How do you get a grip on a surface where so many residues are glycine or alanine? That is the problem posed by our site on a bacterial cupin type-2 domain-containing protein. Its strands and loops offer stretches of backbone, a scattering of valines and leucines, and a few charges, so a binder has to reconcile greasy and polar chemistry at close quarters.

Here is the target: MYVENKDVALTDLGGGVVRKVLAYSENLMSVELHFDKGAVGAKHSHPHEQIGYLISGSLLFQEAGKEDKVLVAGDTYYVEPDVEHGVVALEETMLLDIFTPMRKDFV

And here is the nanobody we start from: QLQLVESGGGLVQAGGSMRLSCAASGSTSSYYMGWHRQAPGKQRELVAAIVGGITIYDDSVKGRFTISRDNTKNTVYLQMNSLKVEDTAVYYCAREGSKDSYEYYWGQGTQVTVSS

Backbone model:
Amino acid sequence: MYVENKDVALTDLGGGVVRKVLAYSENLMSVELHFDKGAVGAKHSHPHEQIGYLISGSLLFQEAGKEDKVLVAGDTYYVEPDVEHGVVALEETMLLDIFTPMRKDFV
Amino acid sequence: QLQLVESGGGLVQAGGSMRLSCAASGSTSSYYMGWHRQAPGKQRELVAAIVGGITIYDDSVKGRFTISRDNTKNTVYLQMNSLKVEDTAVYYCAREGSKDSYEYYWGQGTQVTVSS
Repeated sequence: MYVENKDVALTDLGGGVVRKVLAYSENLMSVELHFDKGAVGAKHSHPHEQIGYLISGSLLFQEAGKEDKVLVAGDTYYVEPDVEHGVVALEETMLLDIFTPMRKDFV
Repeated sequence: QLQLVESGGGLVQAGGSMRLSCAASGSTSSYYMGWHRQAPGKQRELVAAIVGGITIYDDSVKGRFTISRDNTKNTVYLQMNSLKVEDTAVYYCAREGSKDSYEYYWGQGTQVTVSS
């Protein structure tokens, strides 16, 4: 299975954030996110494990119980189940999030 | 329920200065706090933000505006210098939302009018 990015529908989440749900199955989901400069992924938690990879730009990564960290293109973050986390785009930023299991609320 | 109350807006001549304040009813210290503005017929846009020890500015205000925070007062400030007519807008204080949200908590706004 493959997904051509140009064919994926955009979801405008507001606040300068746009989402594309890419390839997924019940147990794995890839999601592309675009953040305008200063756009915020507010602190939240979910039971899904999450890996994020910065395609371009830079963001402030905030994770409960840990110091804030600036991440740049090529960097990765991992979020354990139910750990509160958030992000702030320090410049226009594109990232790829991987969830397991899939985020049923995205489809 | 978080409340954000802006103050300090008004009429000012081009080239002048003005300081906006945003008093929050709860803690601001670990959260994104921002100033956004909306000119007539335009969408609300970022002006400046502060999160942790990092500040973010829109390019149009860089070098003229300064955002700062006093965590002991749960208050965020926007010092606006060298004001231009194009800075005329309603200025809104924002804090990042909570739980699965790209929504902000917004203040009611304060009008800034820059006359030539």

Numbering runs sequentially along each chain, with no antibody scheme. Nothing here is measured: the structures are predicted, and every verdict on binding reflects how a model rates the interface.

In the starting complex, the binder's CDR1 lays Tyr32 against target Val40 and Val88. CDR2 covers target Leu60, Val88 and Leu90, while framework Asp59 pairs with target Lys37. CDR3 brings Glu96, Tyr102 and Tyr104 to the region around target Val40. Each mutant is made from, and judged against, the best design so far, which I'll call the parent.

We begin with Val51 to Ser in CDR2 and Glu96 to Asp in CDR3. The pair ranks far worse. In the parent, Val51 rests on target Leu60 and Val88, and Glu96 forms a salt bridge with target Lys43; the mutant has no reliable pose. Serine gives up hydrophobic surface and aspartate shortens the acid's reach, so either could be responsible.

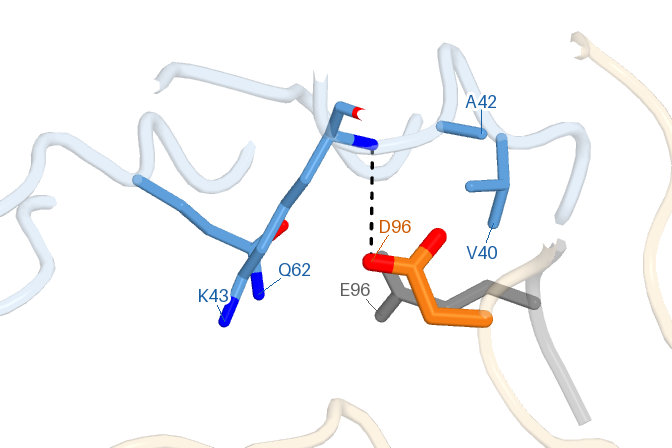
Binder Glu96 to Asp, with the old side chain gray, the new one orange, and target Val40, Ala42, Lys43 and Gln62 blue. Each close-up shows one of several predicted models, with close polar atoms joined by dashes; some don't hold up in repeat predictions, and the text doesn't count them.

Next is Glu96 to Arg on its own, and predicted affinity falls steeply. Besides its salt bridge, the glutamate lies against target Val40 and hydrogen-bonds to the backbone of target Lys43. Arginine would bring a bulky positive group up to that lysine, which plausibly explains why no convincing complex forms.

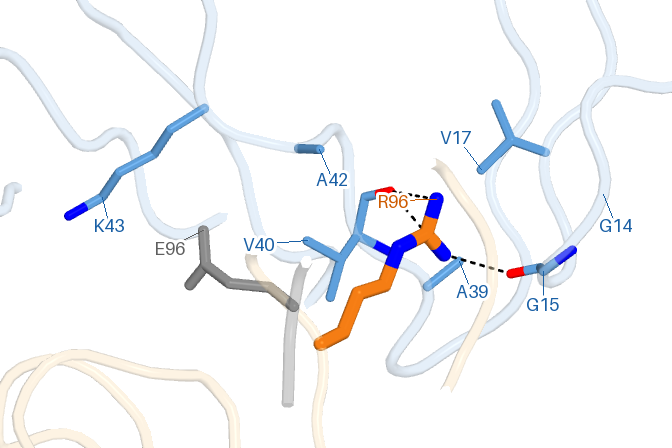
Binder Glu96 to Arg, among target residues including Val40, Ala42 and Lys43.

Gly52 to Tyr, in CDR2, is predicted to be very damaging. The glycine only grazes target Asp68, and with tyrosine there the binder cannot be placed with confidence. Perhaps there is too little room for a ring.

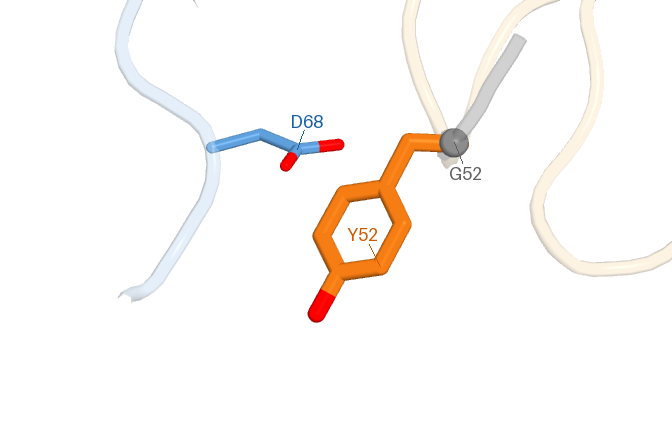
Binder Gly52 to Tyr, beside target Asp68.

Now take Tyr57 to His in CDR2, with Ser101 to Gly and Tyr104 to Glu in CDR3. This mutant underperforms badly in silico. In the parent, Tyr57 makes a backbone hydrogen bond with target Lys37, Ser101 brushes target Ala42, and Tyr104 leans on target Val40. A carboxylate seems a poor partner for that valine, but with three mutations and no dependable pose we cannot assign blame.

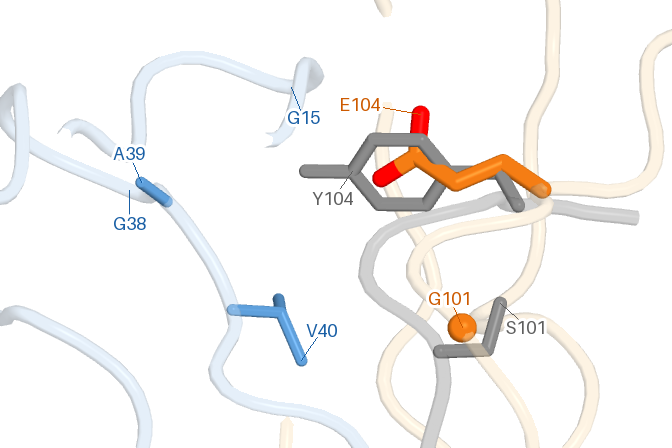
Binder Tyr104 to Glu and Ser101 to Gly, with target Gly15, Gly38, Ala39 and Val40.

Within CDR3, Glu96 to Tyr, Lys99 to Asp and Tyr104 to Leu together rank far worse, and the binding mode becomes uncertain. Lys99 has only glancing contact with target Lys43 and His44, whereas Glu96 supplies the salt bridge and Tyr104 a ring against target Val40. I suspect those latter losses, although this mutant doesn't separate them.

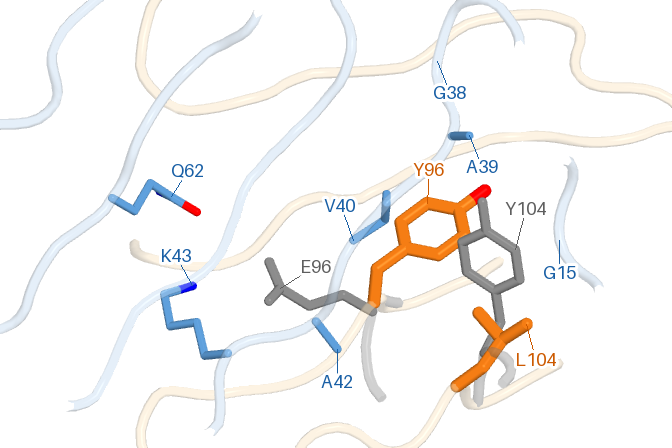
Binder Glu96 to Tyr and Tyr104 to Leu, laid onto the parent's pose near target Val40, Ala42 and Lys43.

What about Tyr32 to Arg in CDR1, with Lys99 to Glu in CDR3? Predicted affinity rises. Arg32 keeps the tyrosine's contacts with target Val40 and Val88 and adds a hydrogen bond to the backbone of target Gly38. Remember that arginine has a greasy stem as well as a polar tip, so it can do both jobs. Glu99, meanwhile, gains a main-chain hydrogen bond to the backbone of target Lys43, and reversing the charge near that lysine may also ease repulsion. We can't divide the credit, and both mutations pass into the new parent.

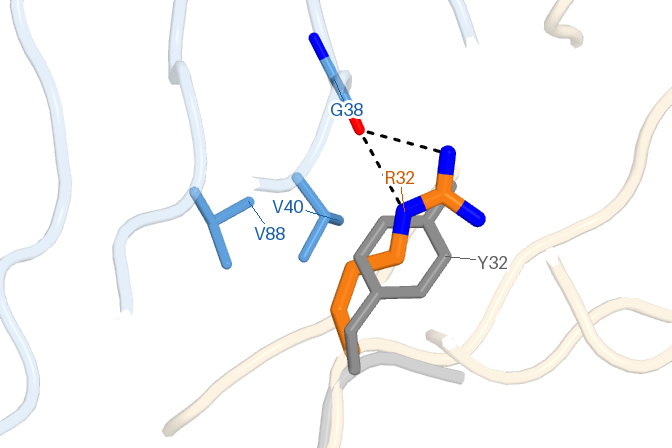
Binder Tyr32 to Arg, with target Gly38, Val40 and Val88.

From there, Thr28 to Ser and Arg32 to Tyr in CDR1, plus Glu99 to Ile, are predicted to be very harmful. No trustworthy pose emerges. Thr28 has no lasting contact to lose, while the reversion removes the arginine that bonds to target Gly38. Isoleucine, being branched close to the main chain, might also disturb the backbone pairing with target Lys43. The individual effects remain unresolved.

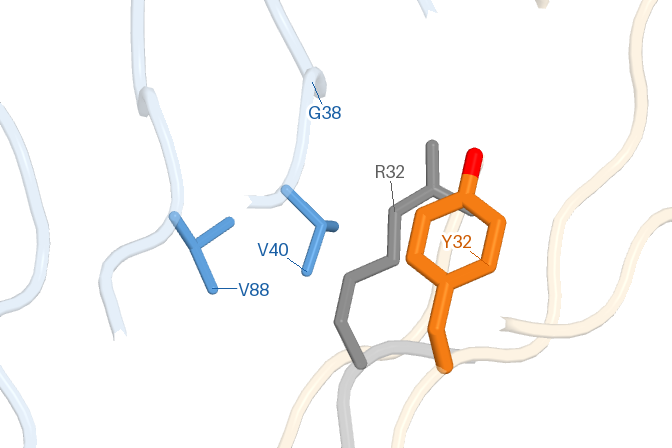
Binder Arg32 to Tyr, with target Gly38, Val40 and Val88.

With Asp58 to Thr in CDR2 and Tyr102 to Arg in CDR3, predicted affinity drops sharply. Asp58 hardly reaches target Lys37, but Tyr102 nestles against target Leu13, Val17 and Gly41. Putting a charge on that nonpolar patch looks like the costlier change, though the mutant gives us no credible complex to inspect.

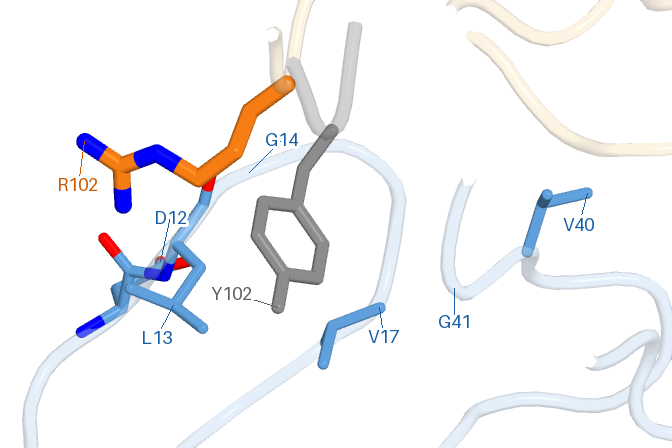
Binder Tyr102 to Arg, laid onto the parent's pose near target Leu13, Val17 and Gly41.

Val51 to Gln and Asp58 to Tyr in CDR2, combined with Tyr102 to Leu, also rank far worse. Glutamine would bring a polar amide to target Leu60 and Val88, tyrosine replaces an acid near target Lys37, and leucine takes away the ring beside target Leu13 and Val17. Any of these might account for the failure to dock convincingly.

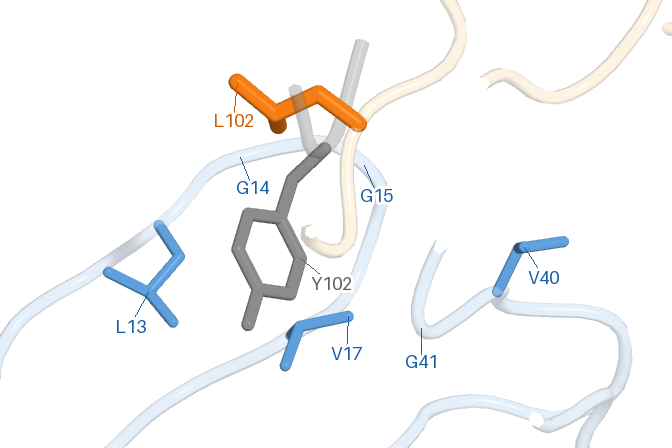
Binder Tyr102 to Leu, superposed on the parent's pose with target Leu13, Gly14, Val17 and Gly41.

Glu96 to Phe, as a single mutation, underperforms severely in silico and leaves the pose in doubt. Phenylalanine could in principle cover target Val40, as the glutamate does, but it cannot form the salt bridge with target Lys43. Hydrophobic bulk appears to be no substitute for that charge pair.

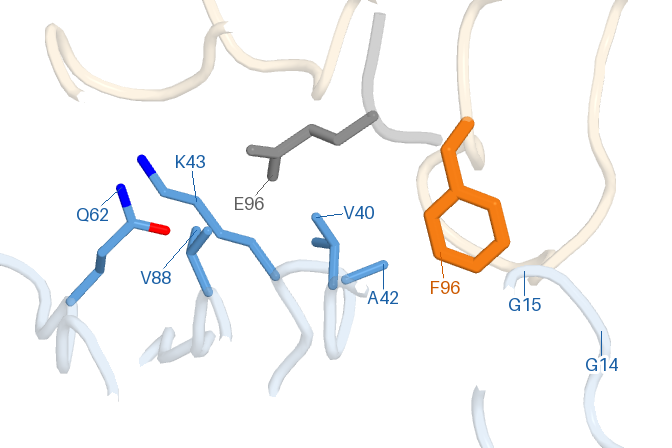
Binder Glu96 to Phe, among target residues including Val40, Lys43, Gln62 and Val88.

Now we see Tyr102 to Leu by itself. It is predicted to be highly damaging, so this mutation needs no help from the CDR2 changes to unsettle the complex. Leucine is hydrophobic, yet that evidently isn't enough. My inference is that target Leu13, Val17 and Gly41 suit a long, flat ring, which can lie close over a glycine.

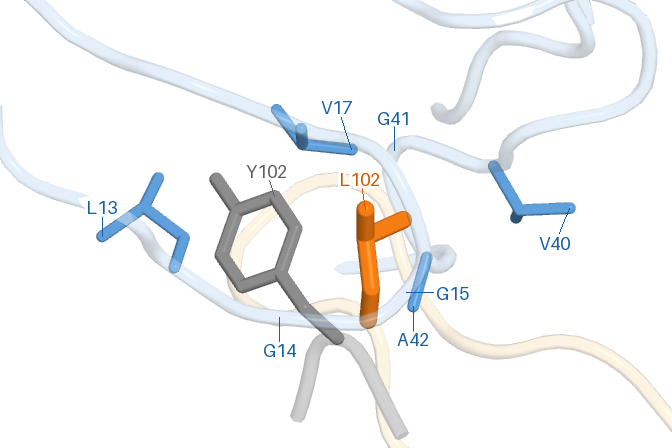
Binder Tyr102 to Leu, laid onto the parent's pose with target Leu13, Val17, Gly41 and Ala42.

Back in CDR2, Gly52 to Ser outperforms the parent in silico. Where glycine merely skims target Asp68, serine makes a hydrogen bond to it. Compare that with the tyrosine we saw here: both carry a hydroxyl, but serine's sits close to the backbone, apparently at a suitable distance from the acid. Ser52 joins Arg32 and Glu99 in the parent.

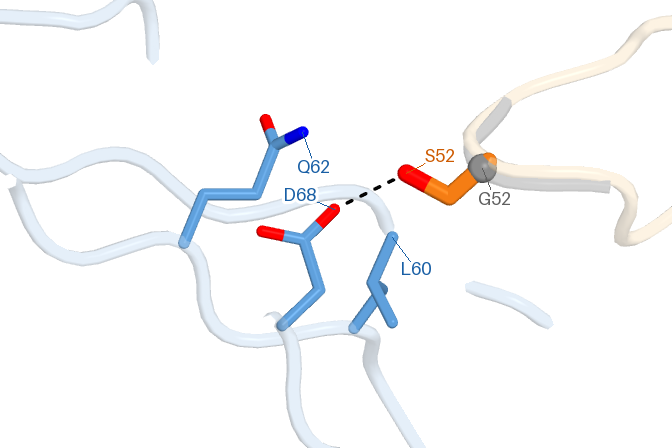
Binder Gly52 to Ser, with target Leu60, Gln62 and Asp68.

Asp100 to Gly, in CDR3, is predicted to be tolerated, ranking about level with the parent. The aspartate has no consistent partner, whereas the glycine bonds main chain to main chain with target Lys43. Elsewhere, binder Tyr104 gains packing against target Val40 as binder Arg32 loses it. The changes may simply cancel, and the mutation is not kept here.

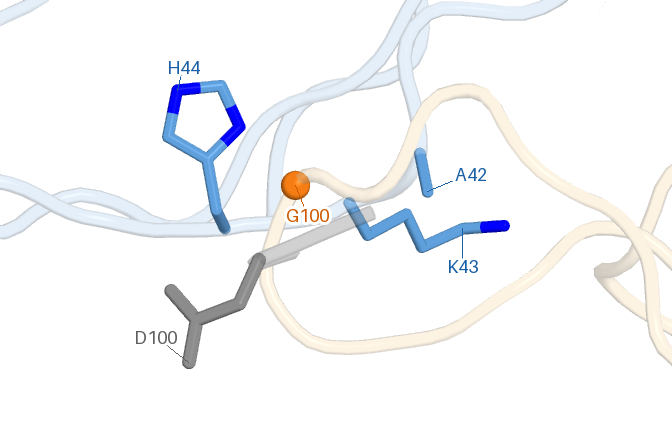
Binder Asp100 to Gly, with the parent laid onto the new pose beside target Ala42, Lys43 and His44.

Tyr104 to Phe leaves predicted affinity essentially unchanged. In this parent, the tyrosine only lightly touches target Gly15, Gly38, Ala39 and Val40. Without its hydroxyl, the ring settles against Gly15 and Val40, and binder Glu103 picks up contact with target Gly14. The added contacts bring no clear benefit, so the parent stays as it is.

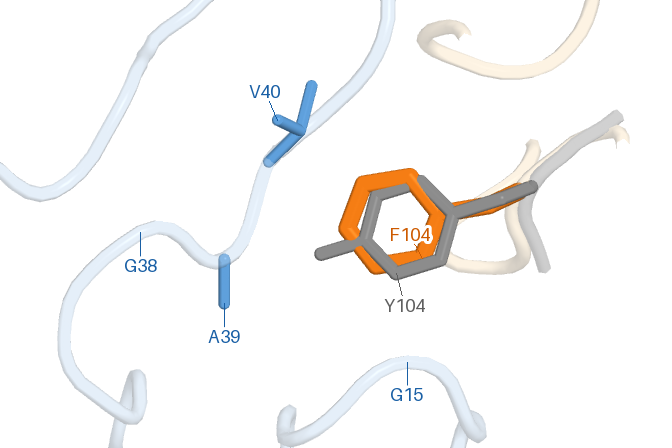
Binder Tyr104 to Phe, with target Gly15, Gly38, Ala39 and Val40.

Over in CDR1, Ser30 to Ile ranks far worse. Ser30 makes backbone hydrogen bonds with target Lys43 and Gln62, and the isoleucine mutant finds no secure placement. Such bonds need a close approach, which a bulky, branched side chain probably obstructs.

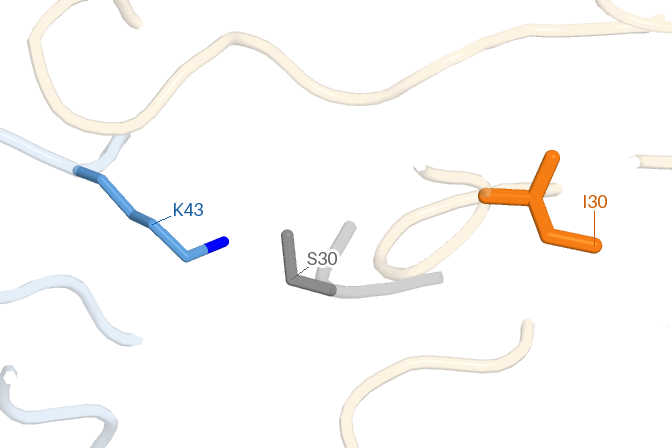
Binder Ser30 to Ile, laid onto the parent's pose next to target Lys43.

Ser52 to Arg together with Glu96 to Gln is predicted to be strongly harmful. This time we have a shifted pose to examine. Arg52 trades serine's bond to target Asp68 for one to target Gln62, and its positive charge sits close to target Lys43. Gln96 still touches target Val40 and bonds to its backbone, but the salt bridge is gone.

In the new pose, binder Ile54 meets target Leu60, and binder Tyr102 pairs its backbone with those of target Leu13 and Gly15. However, binder Ser30 loses its hydrogen bonds and binder Arg32 leaves target Val88. Both mutations make the surroundings of target Lys43 more positive, which may outweigh the new contacts.

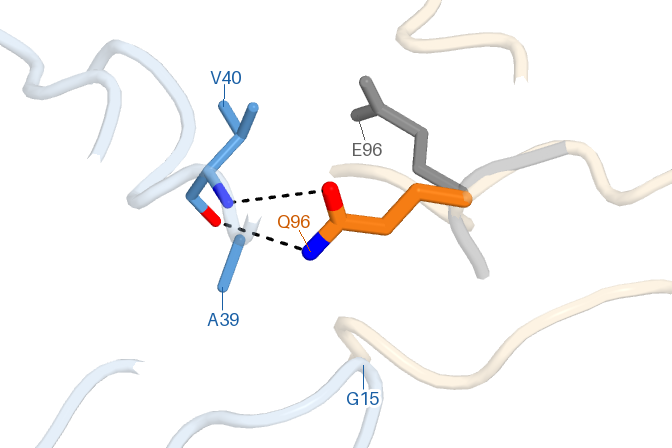
Binder Glu96 to Gln, with the parent laid onto the new pose near target Gly15, Ala39 and Val40.

With Tyr104 to Ser, predicted affinity falls a long way, and no well-defined complex remains. The tyrosine's light contacts around target Val40 don't explain so large an effect. Since phenylalanine is tolerated, the ring seems to matter more than the hydroxyl, perhaps partly by supporting the shape of CDR3.

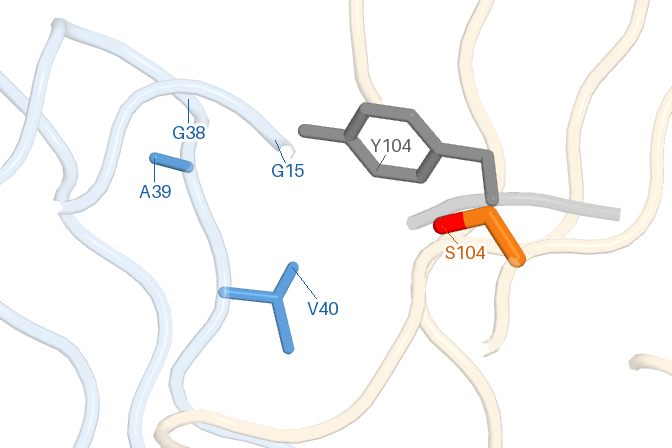
Binder Tyr104 to Ser, with target Gly15, Gly38, Ala39 and Val40.

Now combine Ser30 to Gly, Asp100 to Gly and Tyr104 to Phe. The set is predicted to be advantageous, and all three are kept. Gly30 preserves serine's backbone bonds with target Lys43 and Gln62, so those bonds need no side chain there. Gly100 pairs with the backbone of target Ala42 and Lys43, where aspartate has no steady contact. Phe104 sits more closely on target Val40, and binder Glu103 reaches target Gly14. Each CDR3 mutation is neutral alone, but Ser30 to Gly is never tested singly, so the gain could come from it or from the combination.

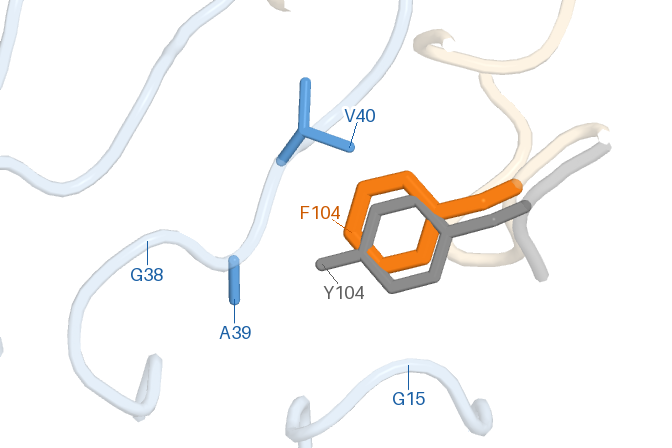
Binder Tyr104 to Phe, shown beside target Gly15, Gly38, Ala39 and Val40.

That mutant is our best design overall. It carries Ser30 to Gly, Tyr32 to Arg, Gly52 to Ser, Lys99 to Glu, Asp100 to Gly and Tyr104 to Phe, and it ranks far better than the start, with a confidently predicted interface.

Its sequence is: QLQLVESGGGLVQAGGSMRLSCAASGSTSGYRMGWHRQAPGKQRELVAAIVSGITIYDDSVKGRFTISRDNTKNTVYLQMNSLKVEDTAVYYCAREGSEGSYEFYWGQGTQVTVSS

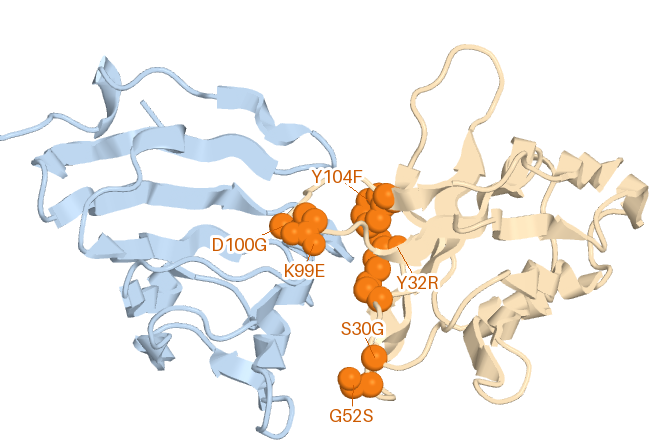
The whole final complex, with the target pale blue, the binder pale orange, and side chains that differ from the start as orange spheres.

So what does this target want? In the binder's CDR3, the predictions favor glutamate at 96, paired with target Lys43, tyrosine at 102 against target Leu13, Val17, Phe35 and Gly41, and an aromatic ring at 104 near target Val40. In CDR2 they favor a small hydrogen-bond donor at 52, facing target Asp68. The best design also retains hydrophobic packing through its Val51, Ile54 and Ile56, and the salt bridge from its Asp59 to target Lys37, although none of those is tested alone.

Where the binder's backbone approaches target Lys43, the predictions favor small residues, with glycines at binder positions 30 and 100 doing well alongside Phe104. Binder Arg32 and Glu99 are likewise favored as a pair. What they advise against in the binder is bulk at 30 or 52, loss of the ring at 102 or 104, and giving up the glutamate at 96.